# Design review: a minibinder for exodeoxyribonuclease III

The target was exodeoxyribonuclease III from Acanthomorphata, possibly a single domain of it.

Target sequence: MNTLILRITLNPLLHQYMKVELHCWNVRGINSPLKRRKVYAHLRTLKADISFLQETHIKTTAAKILRPSWASHVFQSNFSTKARGVAILIKKTIAFIHKQTISDQRGRYLIVKGELNSVPVTLINVYGPNFDDPIFFQNLFNTIPDMSNSNIILGGDLNCVLDPVLDRQHSQTSSSESSVTLNNLMQSYNLVDIWSFLNPTAKYFSFFSAVHKP

Starting binder sequence: MDESRPRILYLSPGLPPRPPGLSPEERRLRHQANLILAAFINAEADGSYPSRAEIAARLGKTERSVREVLERLRRINPEAGERAAEAFSRFP

Predicted structure:
């Protein structure tokens, strides 16, 4: 599970920012009632304002089973009890006004446009293919509604490698066509991987298996 | 490498999200400016600021090289370049 505290600008002249705690979690199936209750309780303990869930494993006809009592909004792109599915949960205390939802019938992405404390936002939760499919990201970005006046928040399990800086010698590293396509789209849309940029040691920590004194 | 790990969100700090016709250089400069702006917004909200040297190192640059990047951006897009330069100057 990855947690990000979003800082959305309310008034740049007064340096006013809204803090929103976002959790991004590949839950690997919540079709079980017991598993769902455990996931809900964990998100409540973490005080999650917004939750992006991947691999929900809920078929489209059973969408109503995903209903945590503390959520005012539950958005889903469902597929089957065995594979895929993504969801966005918004806590009742968050002032969210829903405007538009685009759901993927294949359960791989979910786009929710609205207002968060009167600020235009576009929430995008993605479960990327586990194989190299560069067309997937191009099609996703072509599907996103007009982004010119909206704060874009894209997350999920992308299943590809990203360089958070996007200006290093990326041509010298191993990269898939999906990774190249997504990096180019991020540059074109001014999207940044802020979590990885702020937490570079977390990656080196896992890669080297070194013991650190944090 | 665990490429299946959930990734956290990309935040656009208010620059136009589909600027057609931009040169590769302008796209790279804007991306770096957006990283600086996003880092500054996080630091202001937390009340804890990384040093300018640390921010520059995360970009793979020196502080001087970052200032040169932002000056080049300012010539192409004055608003974006000025915003990012001001934010960078506010780090200790």
């Amino acid at each position: 599970m990855n947690t990000l505290i979003l800082r959305i600008t309310l008034n740049p002249l007064l340096h006013q920012y809204m803090k929103v705690e976002l959790h991004c979690w590949n839950v690997r199936g919540i079709n079980s009632p017991l598993k769902r209750r455990k996931v809900y309780a964990h998100l409540r303990t973490l005080k999650a304002d917004i939750s992006f869930l991947q691999e929900t494993h809920i078929k489209t006809t059973a969408a109503k089973i995903l209903r945590p009592s503390w959520a005012s909004h539950v958005f889903q792109s469902n597929f089957s009890t065995k594979a895929r599915g993504v969801a966005i949960l918004i806590k009742k205390t968050i002032a969210f006004i829903h405007k538009q939802t685009i759901s993927d019938q294949r359960g791989r992405y979910l786009i929710v446009k609205g207002e968060l404390n009167s600020v235009p936002v576009t929430l995008i939760n993605v479960y990327g293919p586990n194989f190299d499919d560069p067309i997937f990201f191009q099609n996703l970005f072509n599907t996103i509604p007009d982004m010119s006046n909206s704060n874009i928040i894209l997350g999920g399990d992308l299943n590809c490698v990203l360089d958070p800086v996007l200006d290093r010698q990326h041509s010298q590293t191993s990269s898939s066509e999906s990774s190249v396509t997504l990096n180019n789209l991020m540059q074109s849309y001014n999207l940044v991987d802020i979590w990885s940029f702020l937490n570079p040691t977390a990656k080196y920590f896992s890669f080297f298996s070194a013991v650190h004194k944090p | 490498m665990d490429e299946s790990r959930p990734r956290i969100l990309y935040l656009s700090p208010g620059l136009p999200p589909r600027p057609p016709g931009l040169s590769p250089e302008e796209r790279r400069l804007r991306h770096q400016a957006n990283l600086i702006l996003a880092a500054f917004i996080n630091a202001e909200a937390d009340g804890s600021y990384p040093s300018r040297a640390e921010i520059a190192a995360r970009l793979g640059k020196t502080e001087r090289s970052v200032r040169e990047v932002l000056e080049r951006l300012r010539r192409i897009n004055p608003e974006a370049g000025e915003r990012a330069a001001e934010a960078f100057s506010r780090f200790p």

Every structure and binding outcome here was computed, and none was measured.

## Helix 1 and the loop before it

The first variant changed arginine 30 to tyrosine, phenylalanine 40 to tyrosine and isoleucine 41 to alanine, all in helix 1. It was predicted to bind more tightly and became the running best. Ala41 gave up the isoleucine's packing against target Tyr17, and neither tyrosine held a steady contact. Elsewhere, three hydrogen bonds were lost, while binder Arg18 gained one to the backbone of target Gln187. These contacts did not clearly explain the gain, and no single mutation could be credited.

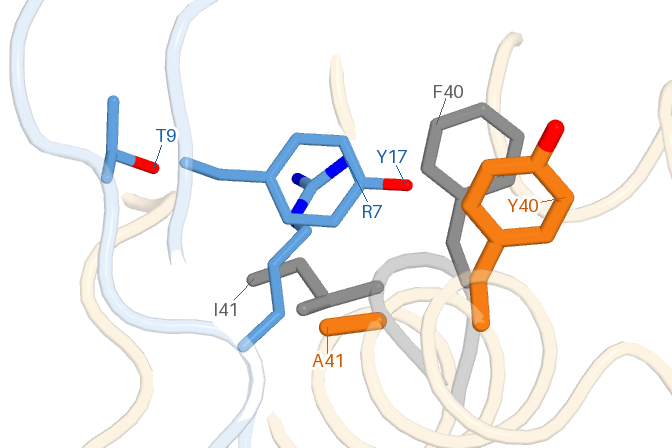
Isoleucine 41 to alanine and phenylalanine 40 to tyrosine, with old side chains gray, new ones orange, and target Arg7, Thr9 and Tyr17 blue. The close-ups each come from a single predicted structure, whose polar contacts are dashed; the description keeps to bonds found in a majority of the models.

Taken on its own, arginine 18 to leucine appeared neutral for predicted binding and was not kept. This loop residue lost its hydrogen bond to target Gln187 but still lay against Ser188 and added Asn190, suggesting that the bond was dispensable.

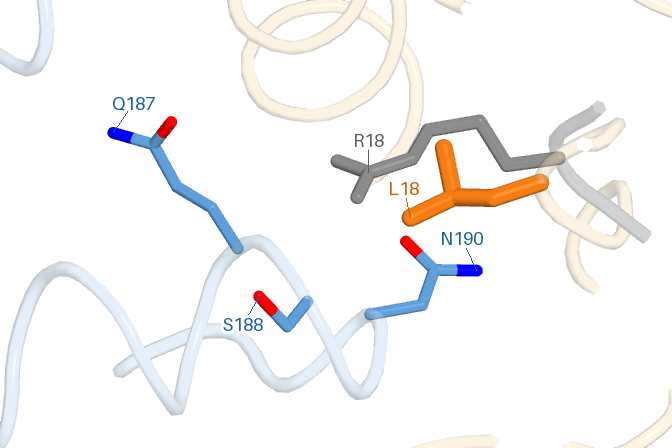
Arginine 18 to leucine, with target Gln187, Ser188 and Asn190.

Per the model, alanine 38 to arginine in helix 1 probably lowered affinity, and it was dropped. Both side chains touched target Ile194. Contacts were gained elsewhere, but a long, charged residue may have suited this hydrophobic spot poorly.

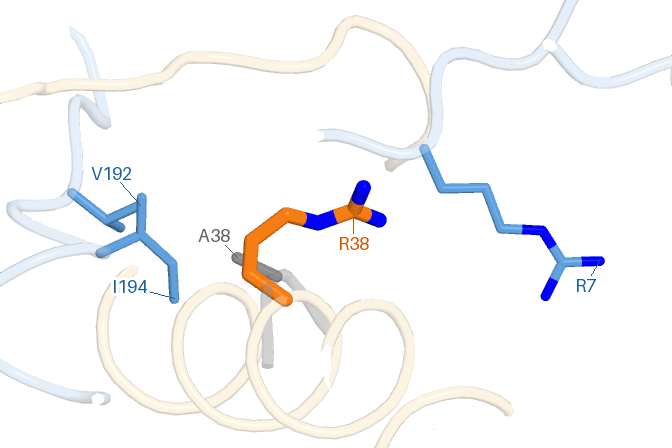
Alanine 38 to arginine, with target Arg7, Val192 and Ile194.

## The N-terminal loop and the far end of helix 1

With serine 4 changed to arginine in the N-terminal loop, the running best was far outperformed in predicted binding, and the mutation was carried forward. The serine had grazed target Arg28, Asp157 and Asn159, whereas the arginine sat near the like-charged Arg28, which did not explain a gain. The benefit may have come from an accompanying shift in pose, which brought binder Ile8 against the hydrophobic target residues Leu6 and Ile194.

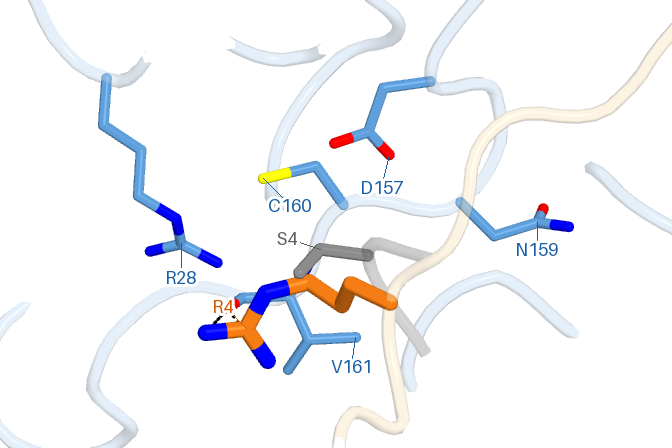
Serine 4 to arginine, with target Arg28, Asp157 and Asn159.

As for glutamate 44 to aspartate in helix 1, the variant was predicted to bind far more loosely and was discarded. Glutamate had rested against target Thr9 and Pro12, while aspartate found no lasting partner. Both carry the same charge, so the shorter reach was the likely problem.

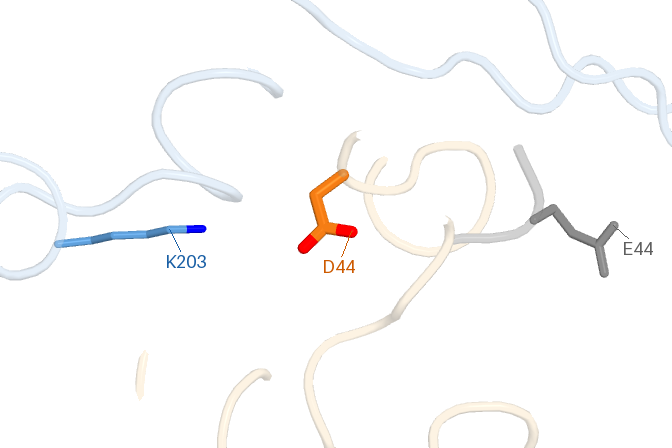
Glutamate 44 to aspartate, with the old binder overlaid on the new pose and target Lys203 drawn.

Taken together, proline 6 to phenylalanine, glutamate 44 to phenylalanine and arginine 90 to asparagine appeared to disfavor predicted binding strongly and were not kept. In a shifted pose, Phe6 retained target Leu4 and traded Cys24 for Leu6, Asn26 and Asp157. Binder residue 44 left target Thr9 and Pro12 for Leu198, and residue 90, in helix 4, lost a faint touch on target Leu13. Their separate effects remained unknown.

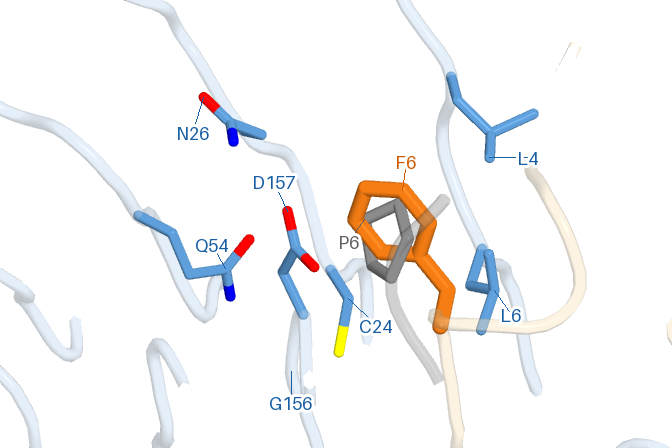
Proline 6 to phenylalanine, with target Leu4, Leu6, Cys24, Asn26 and Asp157.

Per the model, proline 6 to arginine with tyrosine 40 to phenylalanine probably lowered affinity sharply, so the running best stood. Binder Pro6 had contacted target Leu4 and Cys24, and binder Tyr40 had covered target Pro12 and Leu13. The variant could not be placed reliably, leaving no new contacts to interpret.

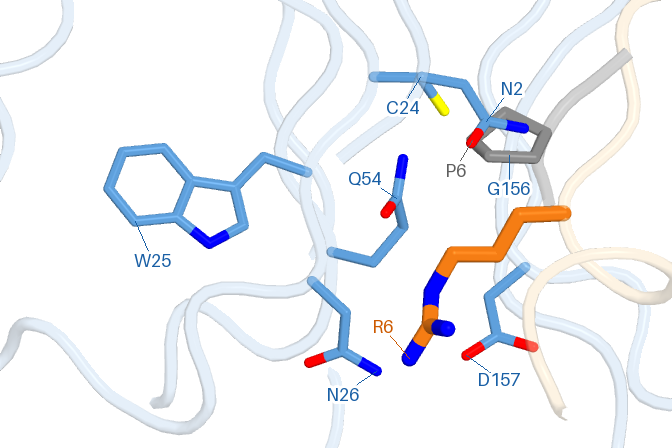
Proline 6 to arginine, with target Asn2, Cys24, Trp25 and Asn26.

## The strand and the face of helix 1

Changing tyrosine 10 to isoleucine, in the binder's strand, left the running best as the far better predicted binder. Tyrosine had packed against target Ile8, Ile153 and Ile194, hydrogen-bonded to Asn151 and paired its backbone with Val192. Isoleucine made only glancing contacts, and the pose moved. The site seemed to need the ring's breadth, its polar tip or both.

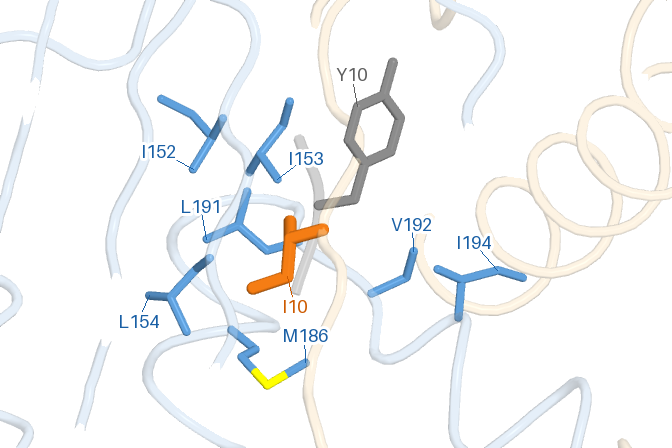
Tyrosine 10 to isoleucine, with target Ile153, Val192 and Ile194.

With alanine 41 to valine and asparagine 42 to aspartate in helix 1, the binder was predicted to hold far more loosely, and neither mutation was kept. Ala41 had sat against target Ile8 and Pro12, sharing a backbone hydrogen bond with Thr9. In the altered pose, Val41 met target Arg7 and Tyr17 instead. Binder residue 42 exchanged a hydrogen bond to the backbone of target Arg7 for a salt bridge with it. Valine's bulk may have prevented close approach, though it was not tested alone.

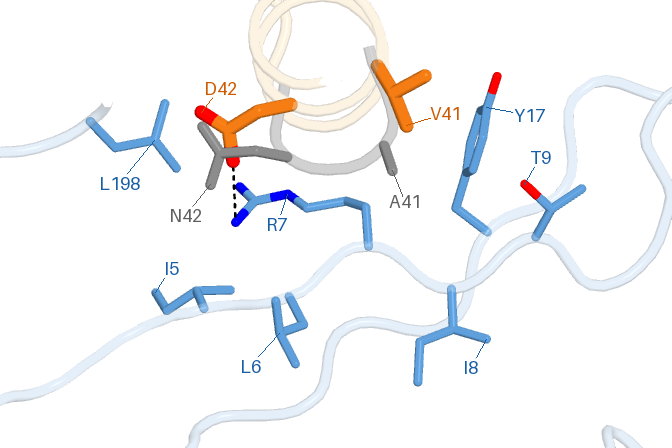
Alanine 41 to valine and asparagine 42 to aspartate, with target Arg7, Ile8, Thr9, Tyr17 and Leu198.

Taken as a pair, histidine 31 to glutamine and asparagine 42 to glutamine appeared to favor binding in the model, giving a new running best. Gln31, in helix 1, preserved the contacts with target Asn190 and Val192, added packing against Gln187 and hydrogen-bonded to the backbones of Met186 and Leu191. Gln42 stayed against target Leu198 but lost the bond to target Arg7. A flexible amide suits exposed backbone, although neither mutation's share was isolated.

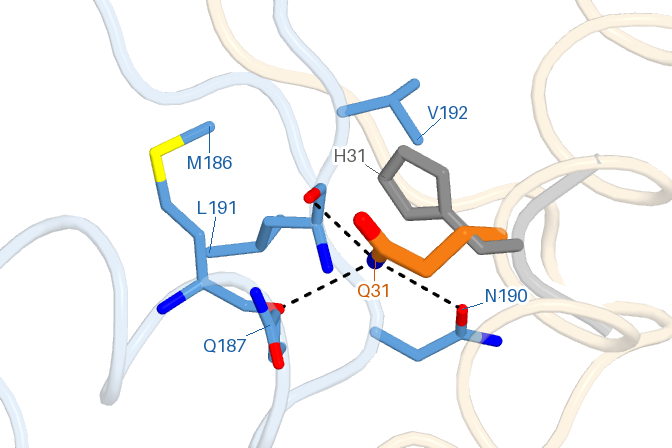
Histidine 31 to glutamine, with target Met186, Gln187, Asn190, Leu191 and Val192.

Per the model, tyrosine 30 to leucine probably reduced affinity greatly, and tyrosine stayed. Both residues only brushed target Asn190, so local contacts did not explain the result. Farther along the helix, binder Tyr40 lost target Pro12 and Leu13.

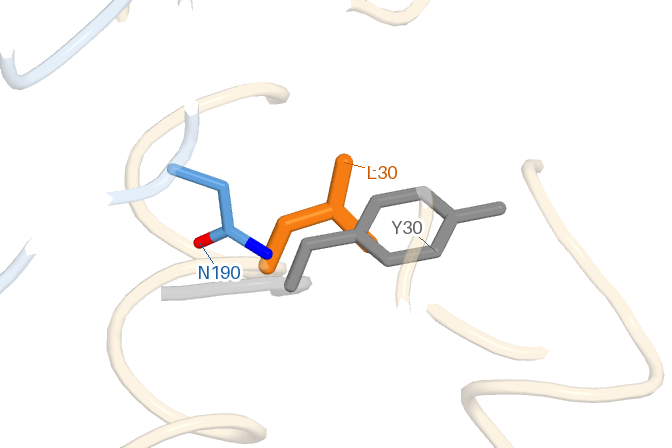
Tyrosine 30 to leucine, with target Asn190.

## The strand's flanks and the ends of helix 1

Combining arginine 5 to alanine, leucine 11 to valine and alanine 45 to arginine left the running best far ahead in predicted binding. The pose shifted, and binder residue 5 lost target Tyr204. In the strand, Val11 lacked leucine's backbone pairing with target Ile152. In helix 1, Arg45 touched target Ile5, whereas alanine had nestled against target Arg7, Ile8 and Lys19. Any of these losses could have mattered.

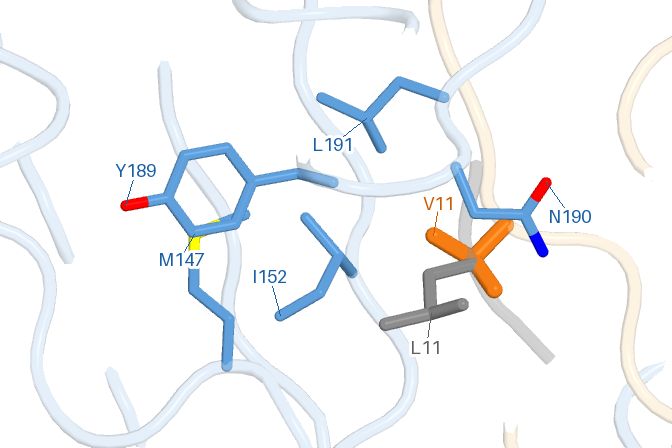
Leucine 11 to valine, with target Ile152, Asn190 and Leu191.

As for arginine 5 to tyrosine with isoleucine 8 to histidine, predicted binding was far looser, and both were dropped. Binder residue 5 again lost target Tyr204. The strand's Ile8 had lain among target Leu4, Leu6, Cys24, Ile194 and Trp195, while His8, in a changed pose, made only a backbone hydrogen bond to target Gly156. A polar ring plausibly fitted that hydrophobic cluster poorly.

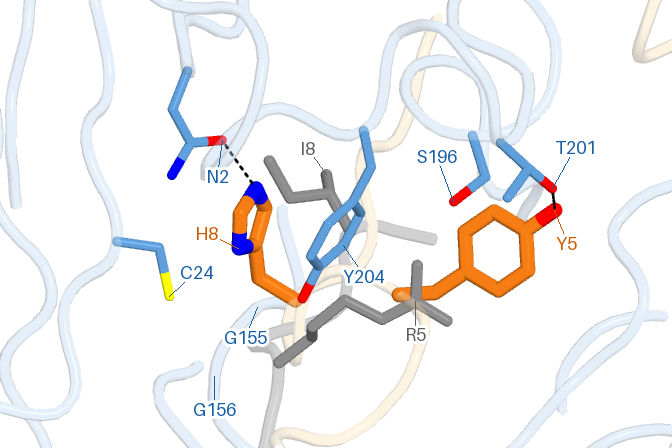
Isoleucine 8 to histidine and arginine 5 to tyrosine, with the old binder overlaid on the new pose and target Cys24, Gly156 and Tyr204 drawn.

Taken together, leucine 11 to isoleucine, arginine 83 to aspartate and arginine 90 to serine appeared strongly unfavorable for modelled binding and were set aside. Ile11 kept the pairing with target Ile152 but moved from Asn190 to Leu191 as the pose shifted. Both helix 4 positions lost target Leu13, which Arg83 had only skimmed. The cost could not be assigned to one mutation.

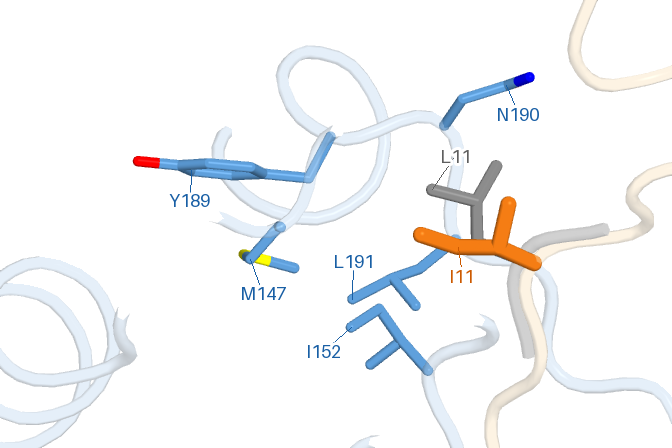
Leucine 11 to isoleucine, with target Ile152, Asn190 and Leu191.

Per the model, tyrosine 30 to serine probably cut affinity steeply, and it was not adopted. Contact with target Asn190 remained marginal, but the binder moved and its Ile8 lost target Leu6 and Ile194. Given the similar outcome with leucine, tyrosine may have supported the binder's own shape.

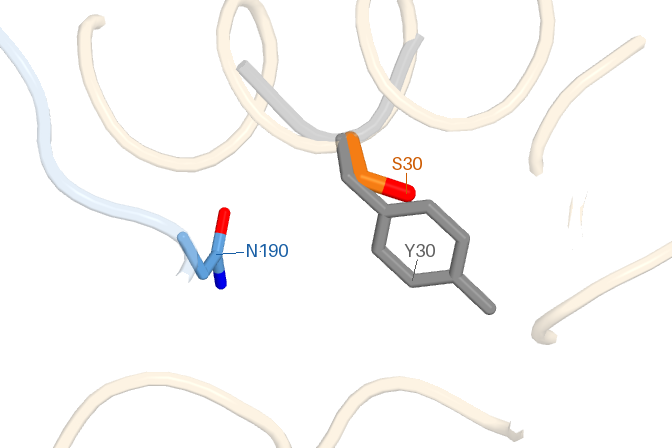
Tyrosine 30 to serine, with the old binder overlaid on the new pose and target Asn190 drawn.

Changing alanine 45 to glutamine left the running best as much the stronger predicted binder. In a displaced pose, glutamine still touched target Lys19 but lost the packing against target Arg7 and Ile8 and the backbone hydrogen bonds to Thr9 and Lys19. Like the earlier arginine, it was probably too large.

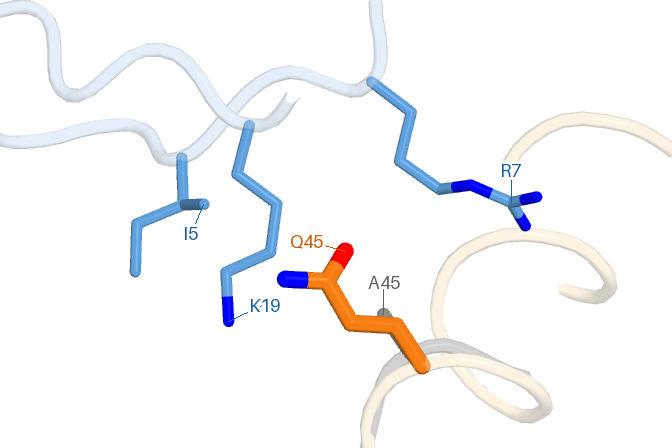
Alanine 45 to glutamine, with the old binder overlaid on the new pose and target Ile5, Arg7 and Lys19 drawn.

## The whole interface

The best design was predicted to bind far better than the start, with a confidently modelled interface. It carried serine 4 to arginine, arginine 30 to tyrosine, histidine 31 to glutamine, phenylalanine 40 to tyrosine, isoleucine 41 to alanine and asparagine 42 to glutamine.

Final binder sequence: MDERRPRILYLSPGLPPRPPGLSPEERRLYQQANLILAAYAQAEADGSYPSRAEIAARLGKTERSVREVLERLRRINPEAGERAAEAFSRFP

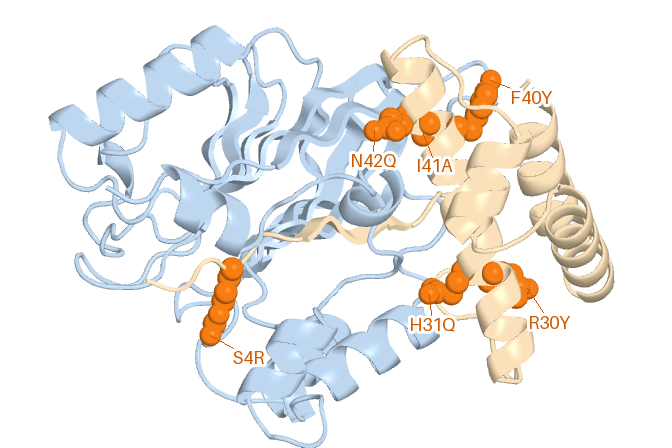
The final complex, with the target pale blue, the binder pale orange and side chains that differ from the start as orange spheres.

The predictions favored a binder whose strand, residues 7 to 11, paired with the target's backbone and presented hydrophobic Ile8, aromatic Tyr10 and Leu11. Along binder helix 1, they favored alanines at 38, 41 and 45 for close approach, glutamines at 31 and 42, and Tyr40 and the longer acid Glu44 reaching target Pro12. They also favored binder Tyr30, despite its scant contact, and Arg4, which hydrogen-bonded to target Asn159 in the final complex.

The predictions argued against bulk at those alanines, shorter side chains at binder positions 10, 30 and 44, a polar residue at 8, beta-branching at 11 and replacement of Pro6. The preferences at 6, 8, 11, 31, 40, 41 and 42 were less certain, because those positions were only ever mutated alongside others.